Side-chain replacements in a nanobody against Imm1

The target was the immunity protein Imm1 from Bradyrhizobium.

Target sequence: MRAQFFDRQDATNPLNETVVDGSPALRRIINDTRQRQPFLSELVGTNDRKLLLGLGSGDGCVQFSSTDGAPPYLMAVGTIEHEGGGTQEFLMGDTSTPMPRRYCLPMEKVAEIAVAFLETGERSSSVEWEEI

Starting nanobody, numbered sequentially along the chain: QVQLQESGGGLVQPGGSLRLSCAASGRTSDILTMSWFRQAPGKEREFVAVAFKRIGLTFYADSVQGRFTVSRDDAKNTVYLQMNSLKPEDTAVYYCAIYIREDDGKTKLYWGQGTQVTVSA

Backbone model:
């Protein structure tokens, strides 16, 4: 499946609208953005589904939802124990989104989930998902 | 049961502003999202904005991004929609929607009755 990338922190990013059709294109975007402050982006599928992706430095995050904006909204749950709480901040425009560490993932896991979405159009079965 | 009460609609000139409110009452123990949808005459109901309780995310339809702001007052179980720079294309009935995890673990989407917004010269 093909999808389009959108940087939701920086509307002028030349990567915006880039067609992503598999792992190489996806991983190039992740690598090109790895040094940025954590930020929110989207990978919009041709199947009326999308992923919200937290990218940049540090950990990432993934939300699965429909492009029509209606519920359900599903967050990938991290595999690392998150006792004690805390948050990681992700930028969207000029706004900071405090993301509970329960939903923060190693960037390699974010990549795996996004590749599975490109292959199947669905949530990866390799992680737990929680409705928010 | 959950009851939703919208208010704040009305007639406004292009470029004007309105603020919508929606108060939820009843069994509201685990609200997941509070959101706004709208339906223009002859069109399907469409998403406008959503605010999440468990994460600090707000999200907007492209057509309202930068002009509308959604916010919540969790103490009052109330969601607001601040609408600035209104255009005739924003004319619609605006519906509050609240997505709740019920005591049995199932989720349900509750809808308000709607409030009319008319943007006309």
């Amino acid at each position: 499946m093909r999808a389009q990338f959108f940087d939701r922190q920086d509307a002028t990013n030349p990567l915006n609208e880039t067609v992503v059709d598999g792992s190489p294109a996806l991983r190039r975007i992740i690598n090109d953005t790895r040094q940025r402050q954590p930020f929110l982006s989207e990978l919009v599928g041709t199947n009326d589904r999308k992923l919200l992706l937290g990218l940049g430095s540090g950990d990432g995050c993934v939300q699965f939802s429909s492009t029509d904006g209606a519920p359900p909204y599903l967050m990938a749950v991290g595999t690392i124990e998150h006792e004690g709480g805390g948050t990681q901040e992700f930028l969207m425009g000029d706004t900071s989104t405090p993301m509970p560490r329960r939903y923060c993932l190693p960037m390699e896991k974010v990549a795996e989930i996004a590749v599975a979405f490109l292959e199947t159009g669905e949530r990866s079965s390799s992680v737990e998902w929680e409705e928010i | 049961q959950v009851q939703l009460q919208e208010s704040g609609g009305g007639l406004v000139q292009p470029g004007g502003s309105l603020r919508l409110s929606c108060a939820a009452s009843g069994r509201t123990s685990d609200i997941l999202t509070m959101s706004w949808f709208r339906q223009a005459p002859g069109k399907e109901r469409e998403f406008v904005a959503v605010a999440f309780k468990r994460i600090g995310l707000t999200f907007y339809a492209d057509s309202v991004q930068g002009r509308f702001t959604v916010s919540r007052d969790d103490a009052k179980n109330t969601v607001y929609l601040q609408m600035n720079s209104l255009k005739p294309e924003d004319t619609a009935v605006y519906y509050c929607a609240i997505y709740i995890r019920e005591d049995d673990g199932k989720t349900k989407l509750y809808w308000g009755q709607g409030t009319q917004v008319t943007v006309s010269a």

All structures and binding outcomes here were predicted by computation, and none was measured.

The first design made the replacement I55H in the binder's CDR2 loop, where Ile55 lay against the target's Met99, Pro100, Tyr103 and Ile132. Predicted binding was greatly reduced, so the starting nanobody remained the template. No reliable pose emerged, but histidine was probably too polar for this hydrophobic patch.

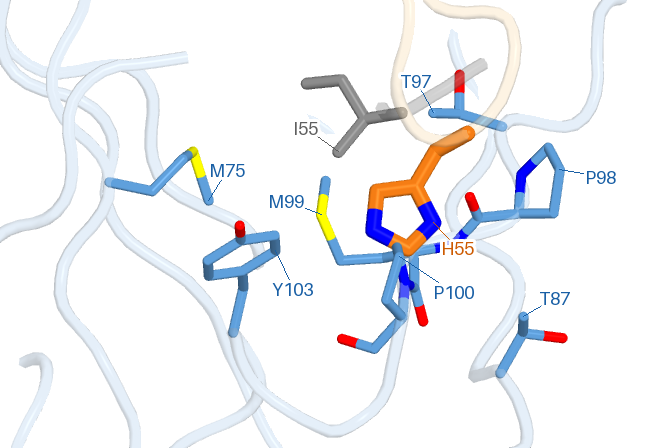
I55H overlaid on the template's pose near target Met99, Pro100 and Tyr103, with the old side chain gray, the new one orange and target residues blue. Each close-up shows one of several predicted models, with close polar atoms joined by dashes; the text follows the consensus of the predictions, so the two can differ.

I55F, at the same patch, was paired with Y99A in CDR3, where the binder's Tyr99 touched target Pro71 and Pro72 and hydrogen-bonded to Glu131. The pair sharply reduced predicted binding and left the pose uncertain. Phenylalanine may have crowded the patch, or alanine may have left a gap.

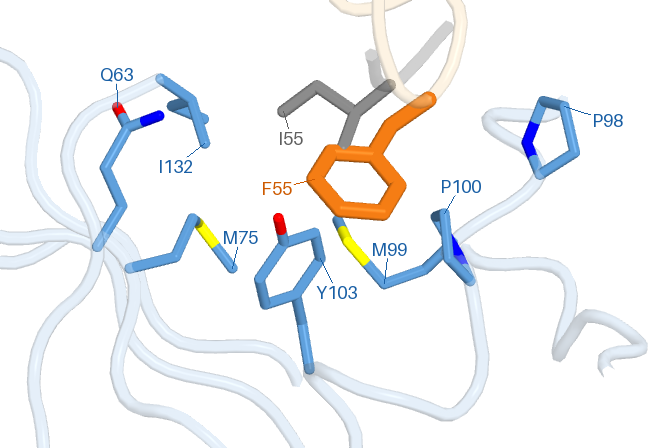
I55F overlaid on the template's pose near target Met99, Pro100, Tyr103 and Ile132.

G56D replaced a CDR2 glycine that only grazed target Thr97 and Pro98. Predicted binding was greatly improved, and this design became the template. Asp56 rested on Pro98, while binder Phe59 reached target Gln63 and binder Arg101 traded a backbone hydrogen bond for a salt bridge with target Glu131. Replacing flexible glycine may also have steadied the loop.

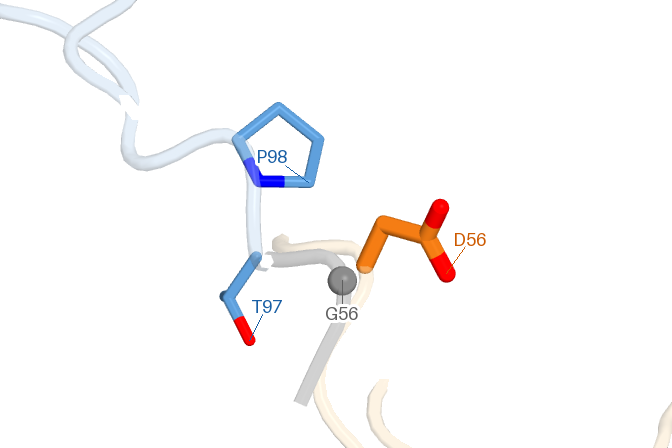
G56D beside target Thr97 and Pro98.

In CDR1, L32M and T33R changed a leucine lying on target Ile132 and a threonine brushing Tyr73 and Ile132. The result was much reduced predicted binding. Met32 kept its contact, and Arg33 engaged Tyr73 and Ile132 and formed a salt bridge with Glu131. However, the binder's Tyr99 and Arg101 both lost Glu131, suggesting that the new arginine displaced better partners.

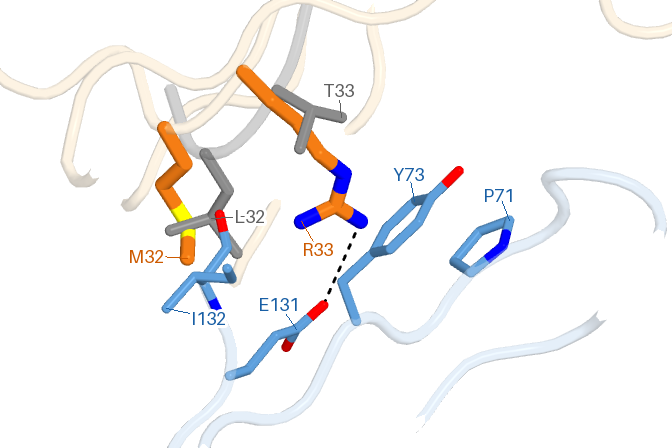
L32M and T33R near target Tyr73, Glu131 and Ile132.

R54V and R101Y removed two binder arginines that held target Glu131, one in CDR2 by its backbone and one in CDR3 by its charge. Predicted binding was heavily reduced. Without a dependable pose the cause was unclear, though neither new side chain could complement the glutamate's negative charge.

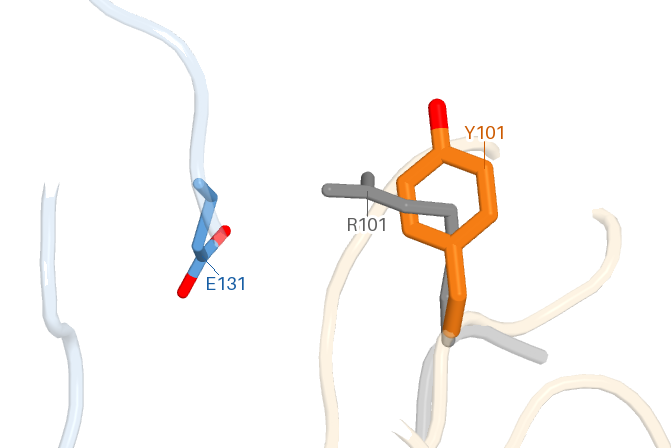
R101Y overlaid on the template's pose beside target Glu131.

R54K exchanged the arginine bonded to the backbone of target Glu131 for lysine. This improved predicted binding and was carried forward. Lys54 kept the hydrogen bond and added contact with target Ile132, perhaps because its smaller charged tip fitted more easily.

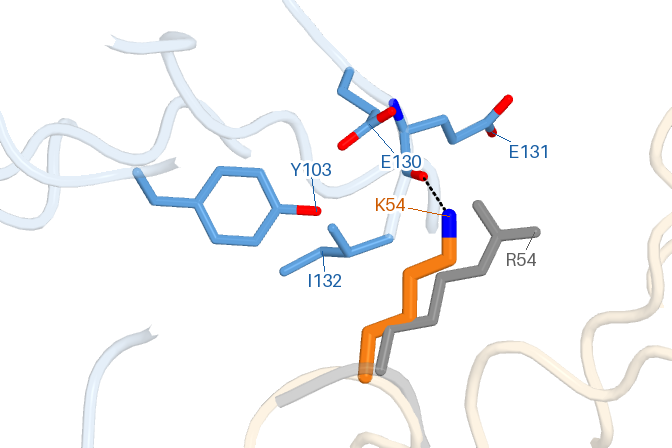
R54K near target Glu131 and Ile132.

F52Y and L109F altered a CDR2 phenylalanine on target Tyr73 and Ile132 and a CDR3 leucine on Pro71. Together they strongly reduced predicted binding. Both positions kept their partners, and Tyr52 added a hydrogen bond to target Gln63, while binder Phe59 lost Gln63 and Tyr73. Burying a hydroxyl may have cost more than the bond returned, although the larger Phe109 could also have been responsible.

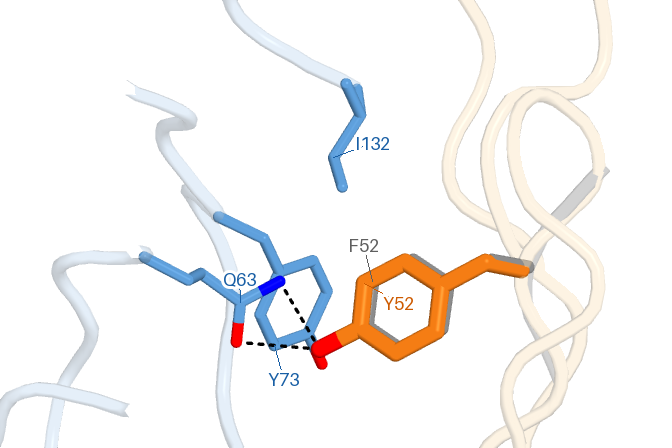
F52Y among target Gln63, Tyr73 and Ile132.

Y99R and T107S changed the binder tyrosine spanning target Pro71, Pro72 and Glu131, and a CDR3 threonine that scarcely reached Glu131. Predicted binding was reduced by a wide margin. Arg99 made a salt bridge and Ser107 a hydrogen bond with Glu131, but the binder's positions 99 and 109 left the prolines and Lys54 lost its contacts. The new polar bonds apparently did not repay those losses.

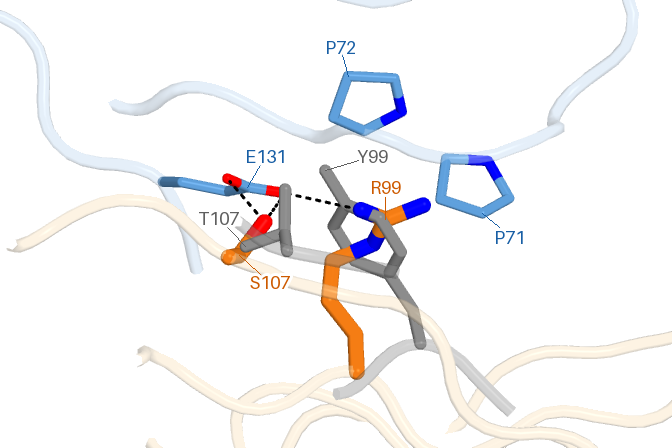
Y99R and T107S near target Pro71, Pro72 and Glu131.

L57N put an amide in place of a CDR2 leucine resting on target Met92 and Thr97. Greatly reduced predicted binding followed. The nanobody adopted a different pose, with Asn57 just reaching target Gln37, so a polar group may have been unwelcome at the original site.

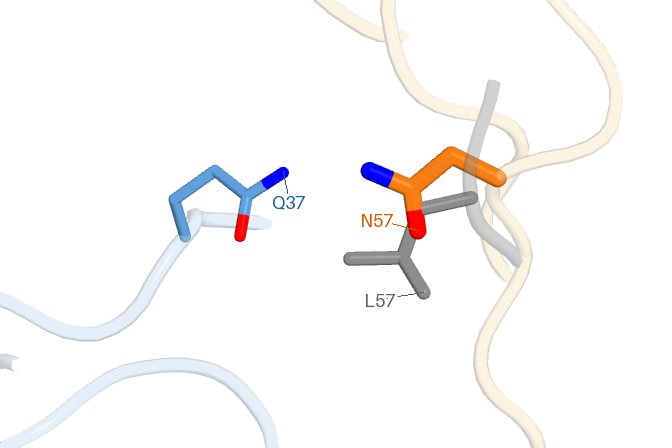
L57N near target Gln37, with the template overlaid on the new pose.

F52N and D56N replaced the binder's ring on target Tyr73 and Ile132 and its aspartate on Pro98. Predicted binding was severely reduced. In a changed pose, Asn52 hydrogen-bonded to target Thr97, and Asn56 to Gln63 and Tyr73. Loss of aromatic packing was a plausible cause, but neither replacement was tested alone.

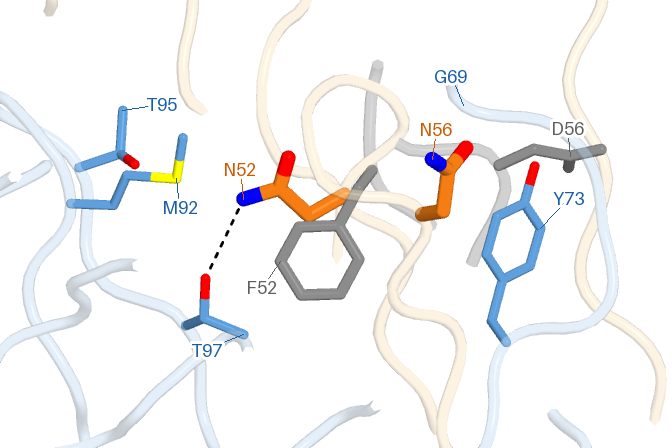
F52N and D56N near target Tyr73 and Thr97, with the template overlaid on the new pose.

I55R came with T58F. The binder's Ile55 sat among target Met75, Met99, Pro100, Tyr103 and Ile132, while Thr58 skimmed Met92. This design showed much reduced predicted binding and no trustworthy pose. A charge in that hydrophobic patch was likely costly, though the bulk of Phe58 may have contributed.

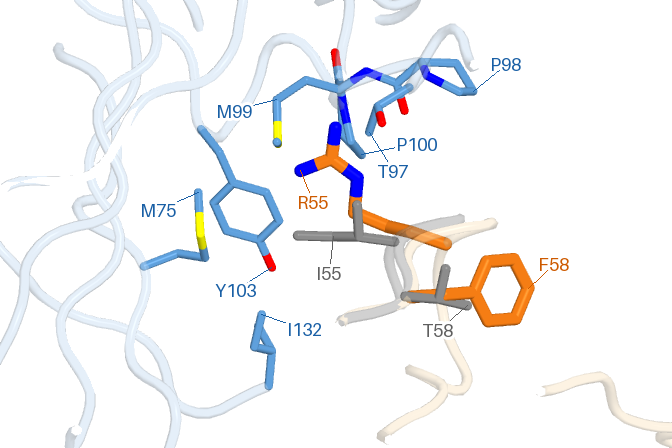
I55R and T58F overlaid on the template's pose near target Met75, Met99, Pro100 and Tyr103.

Y99R was then made alone, replacing the tyrosine on target Pro71, Pro72 and Glu131. It was enough to reduce predicted binding greatly. Arg99 kept Pro71 and formed a salt bridge with Glu131, but it lost Pro72, and binder Lys54 lost its hydrogen bond. Tyrosine's broad ring and hydroxyl seemed to suit this site better than another positive charge.

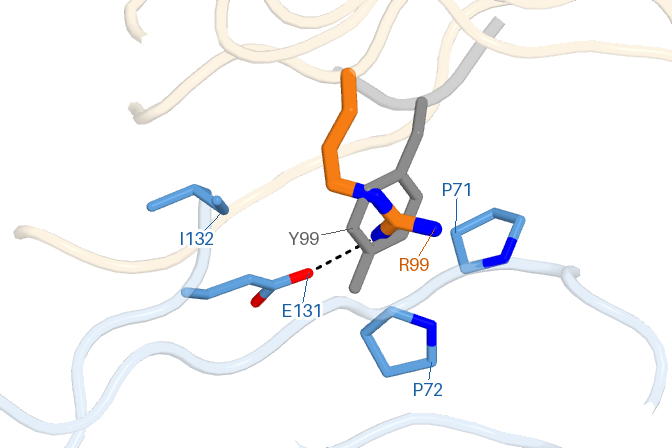
Y99R beside target Pro71, Pro72 and Glu131.

T33N and T107S changed two binder threonines in faint contact with target Ile132 and Glu131, respectively. Predicted binding was improved, and both entered the template. Asn33 hydrogen-bonded to the backbone of Ile132 and Ser107 to Glu131, which binder Leu32 now also touched. These small polar groups probably helped by adding bonds without displacing others, though their shares could not be separated.

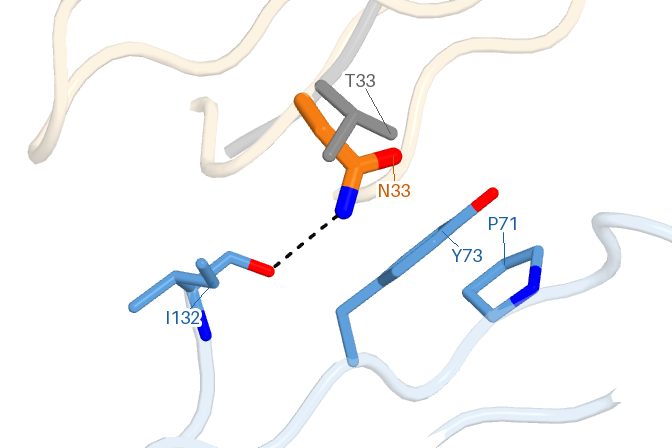
T33N near target Pro71, Tyr73 and Ile132.

L57A shortened the binder leucine that lay against target Thr97. Predicted binding was essentially unchanged, and the template kept leucine. Ala57 hardly reached Thr97, and binder Ile55 and Phe59 shed some contacts while framework Phe37 gained target Ala70. Taken with L57N, this suggested that polarity mattered more than size here.

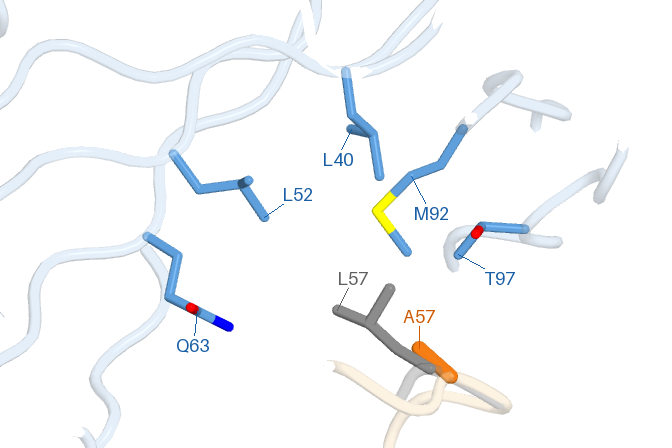
L57A near target Met92 and Thr97.

Y99K and S107H replaced two CDR3 residues hydrogen-bonded to target Glu131, the tyrosine also covering Pro71 and Pro72. They reduced predicted binding steeply. Both new side chains engaged Glu131, but the proline contacts and the hydrogen bond from binder Lys54 disappeared. Charge pairing again seemed a poor substitute for the ring, although His107 may have played a part.

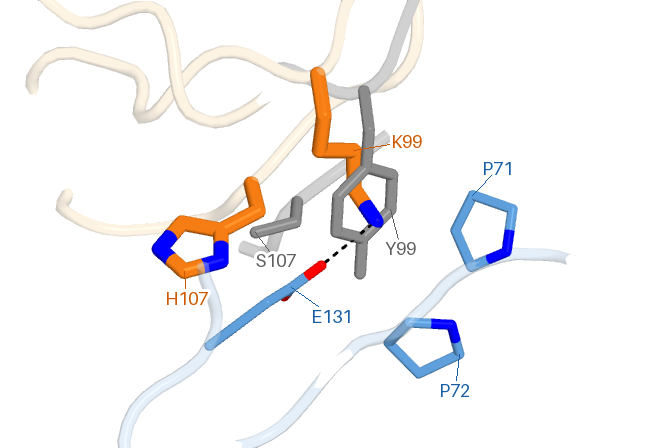
Y99K and S107H near target Pro71, Pro72 and Glu131.

F52Y was combined with K54H, changing the binder's ring on target Tyr73 and Ile132 and its lysine on Glu131 and Ile132. Predicted binding was greatly reduced. Tyr52 again bonded to target Gln63, while His54 gave up both lysine contacts and merely brushed Pro100. Either the added hydroxyl or histidine's shorter reach could have been the cause.

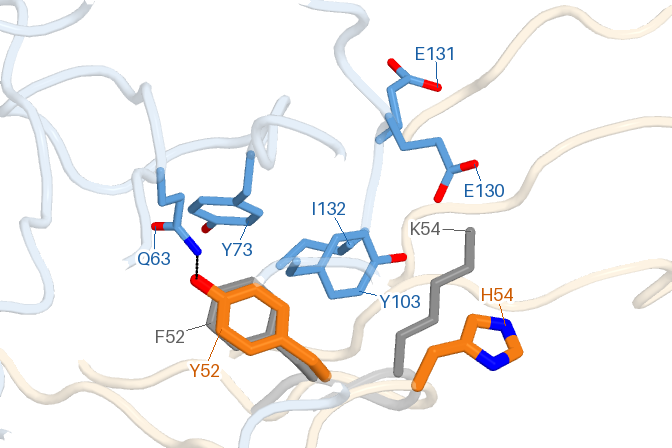
F52Y and K54H near target Gln63, Tyr73, Glu131 and Ile132.

Y99R was tried on the template carrying Asn33 and Ser107, where Tyr99 still met target Pro71, Pro72 and Glu131. Once more, predicted binding was strongly reduced. Arg99 touched Pro71 and paired with Glu131, but the Pro72 contact and binder Lys54's hydrogen bond were lost, suggesting the same unfavorable trade as before.

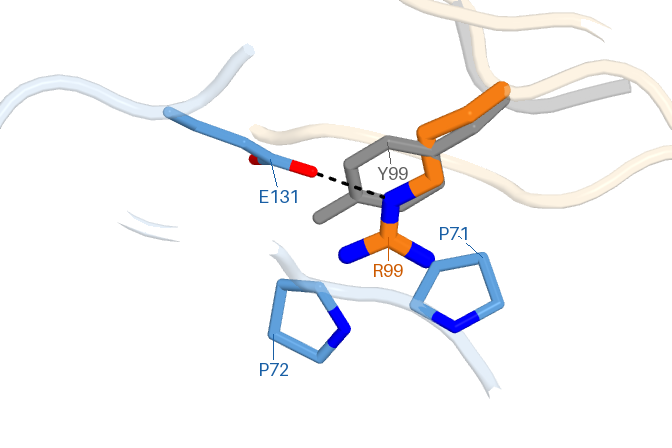
Y99R near target Pro71, Pro72 and Glu131.

The best design carried T33N, R54K, G56D and T107S. Its interface was modelled with confidence, and its predicted binding was greatly improved over the start.

Final sequence: QVQLQESGGGLVQPGGSLRLSCAASGRTSDILNMSWFRQAPGKEREFVAVAFKKIDLTFYADSVQGRFTVSRDDAKNTVYLQMNSLKPEDTAVYYCAIYIREDDGKSKLYWGQGTQVTVSA

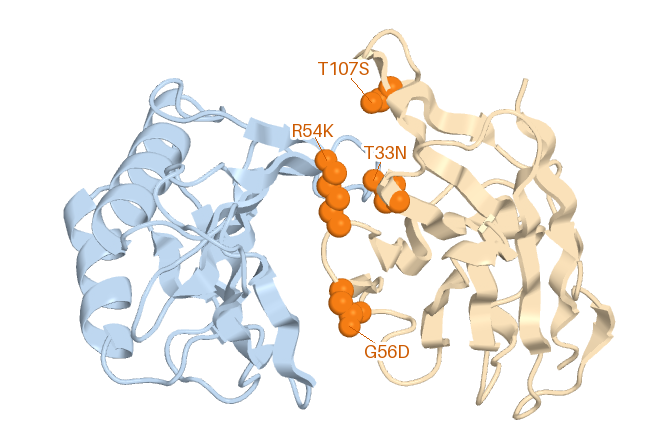
The final complex, with the target pale blue, the binder pale orange and the replaced side chains as orange spheres.

Against Imm1, the predictions favored hydrophobic packing from CDR2, with Ile55 in the target's patch around Met99, Pro100 and Tyr103, and Phe52 and Phe59 against target Tyr73. In CDR3 they favored Tyr99, which covered two target prolines while bonding to Glu131. Around the target's terminal Glu131 and Ile132, the preferred binder groups were positive Lys54 and Arg101 and small, polar Asn33 and Ser107. Binder position 56 did much better with aspartate than glycine, and position 57 accepted leucine or alanine.

The predictions disfavored histidine at binder position 55, asparagine at 57 and arginine at 99. On the weaker evidence of paired replacements, they also argued against arginine at 33 and the other changes tried at 52, 54, 55 and 99. New polar bonds tended to accompany better predicted binding when the main existing contacts survived.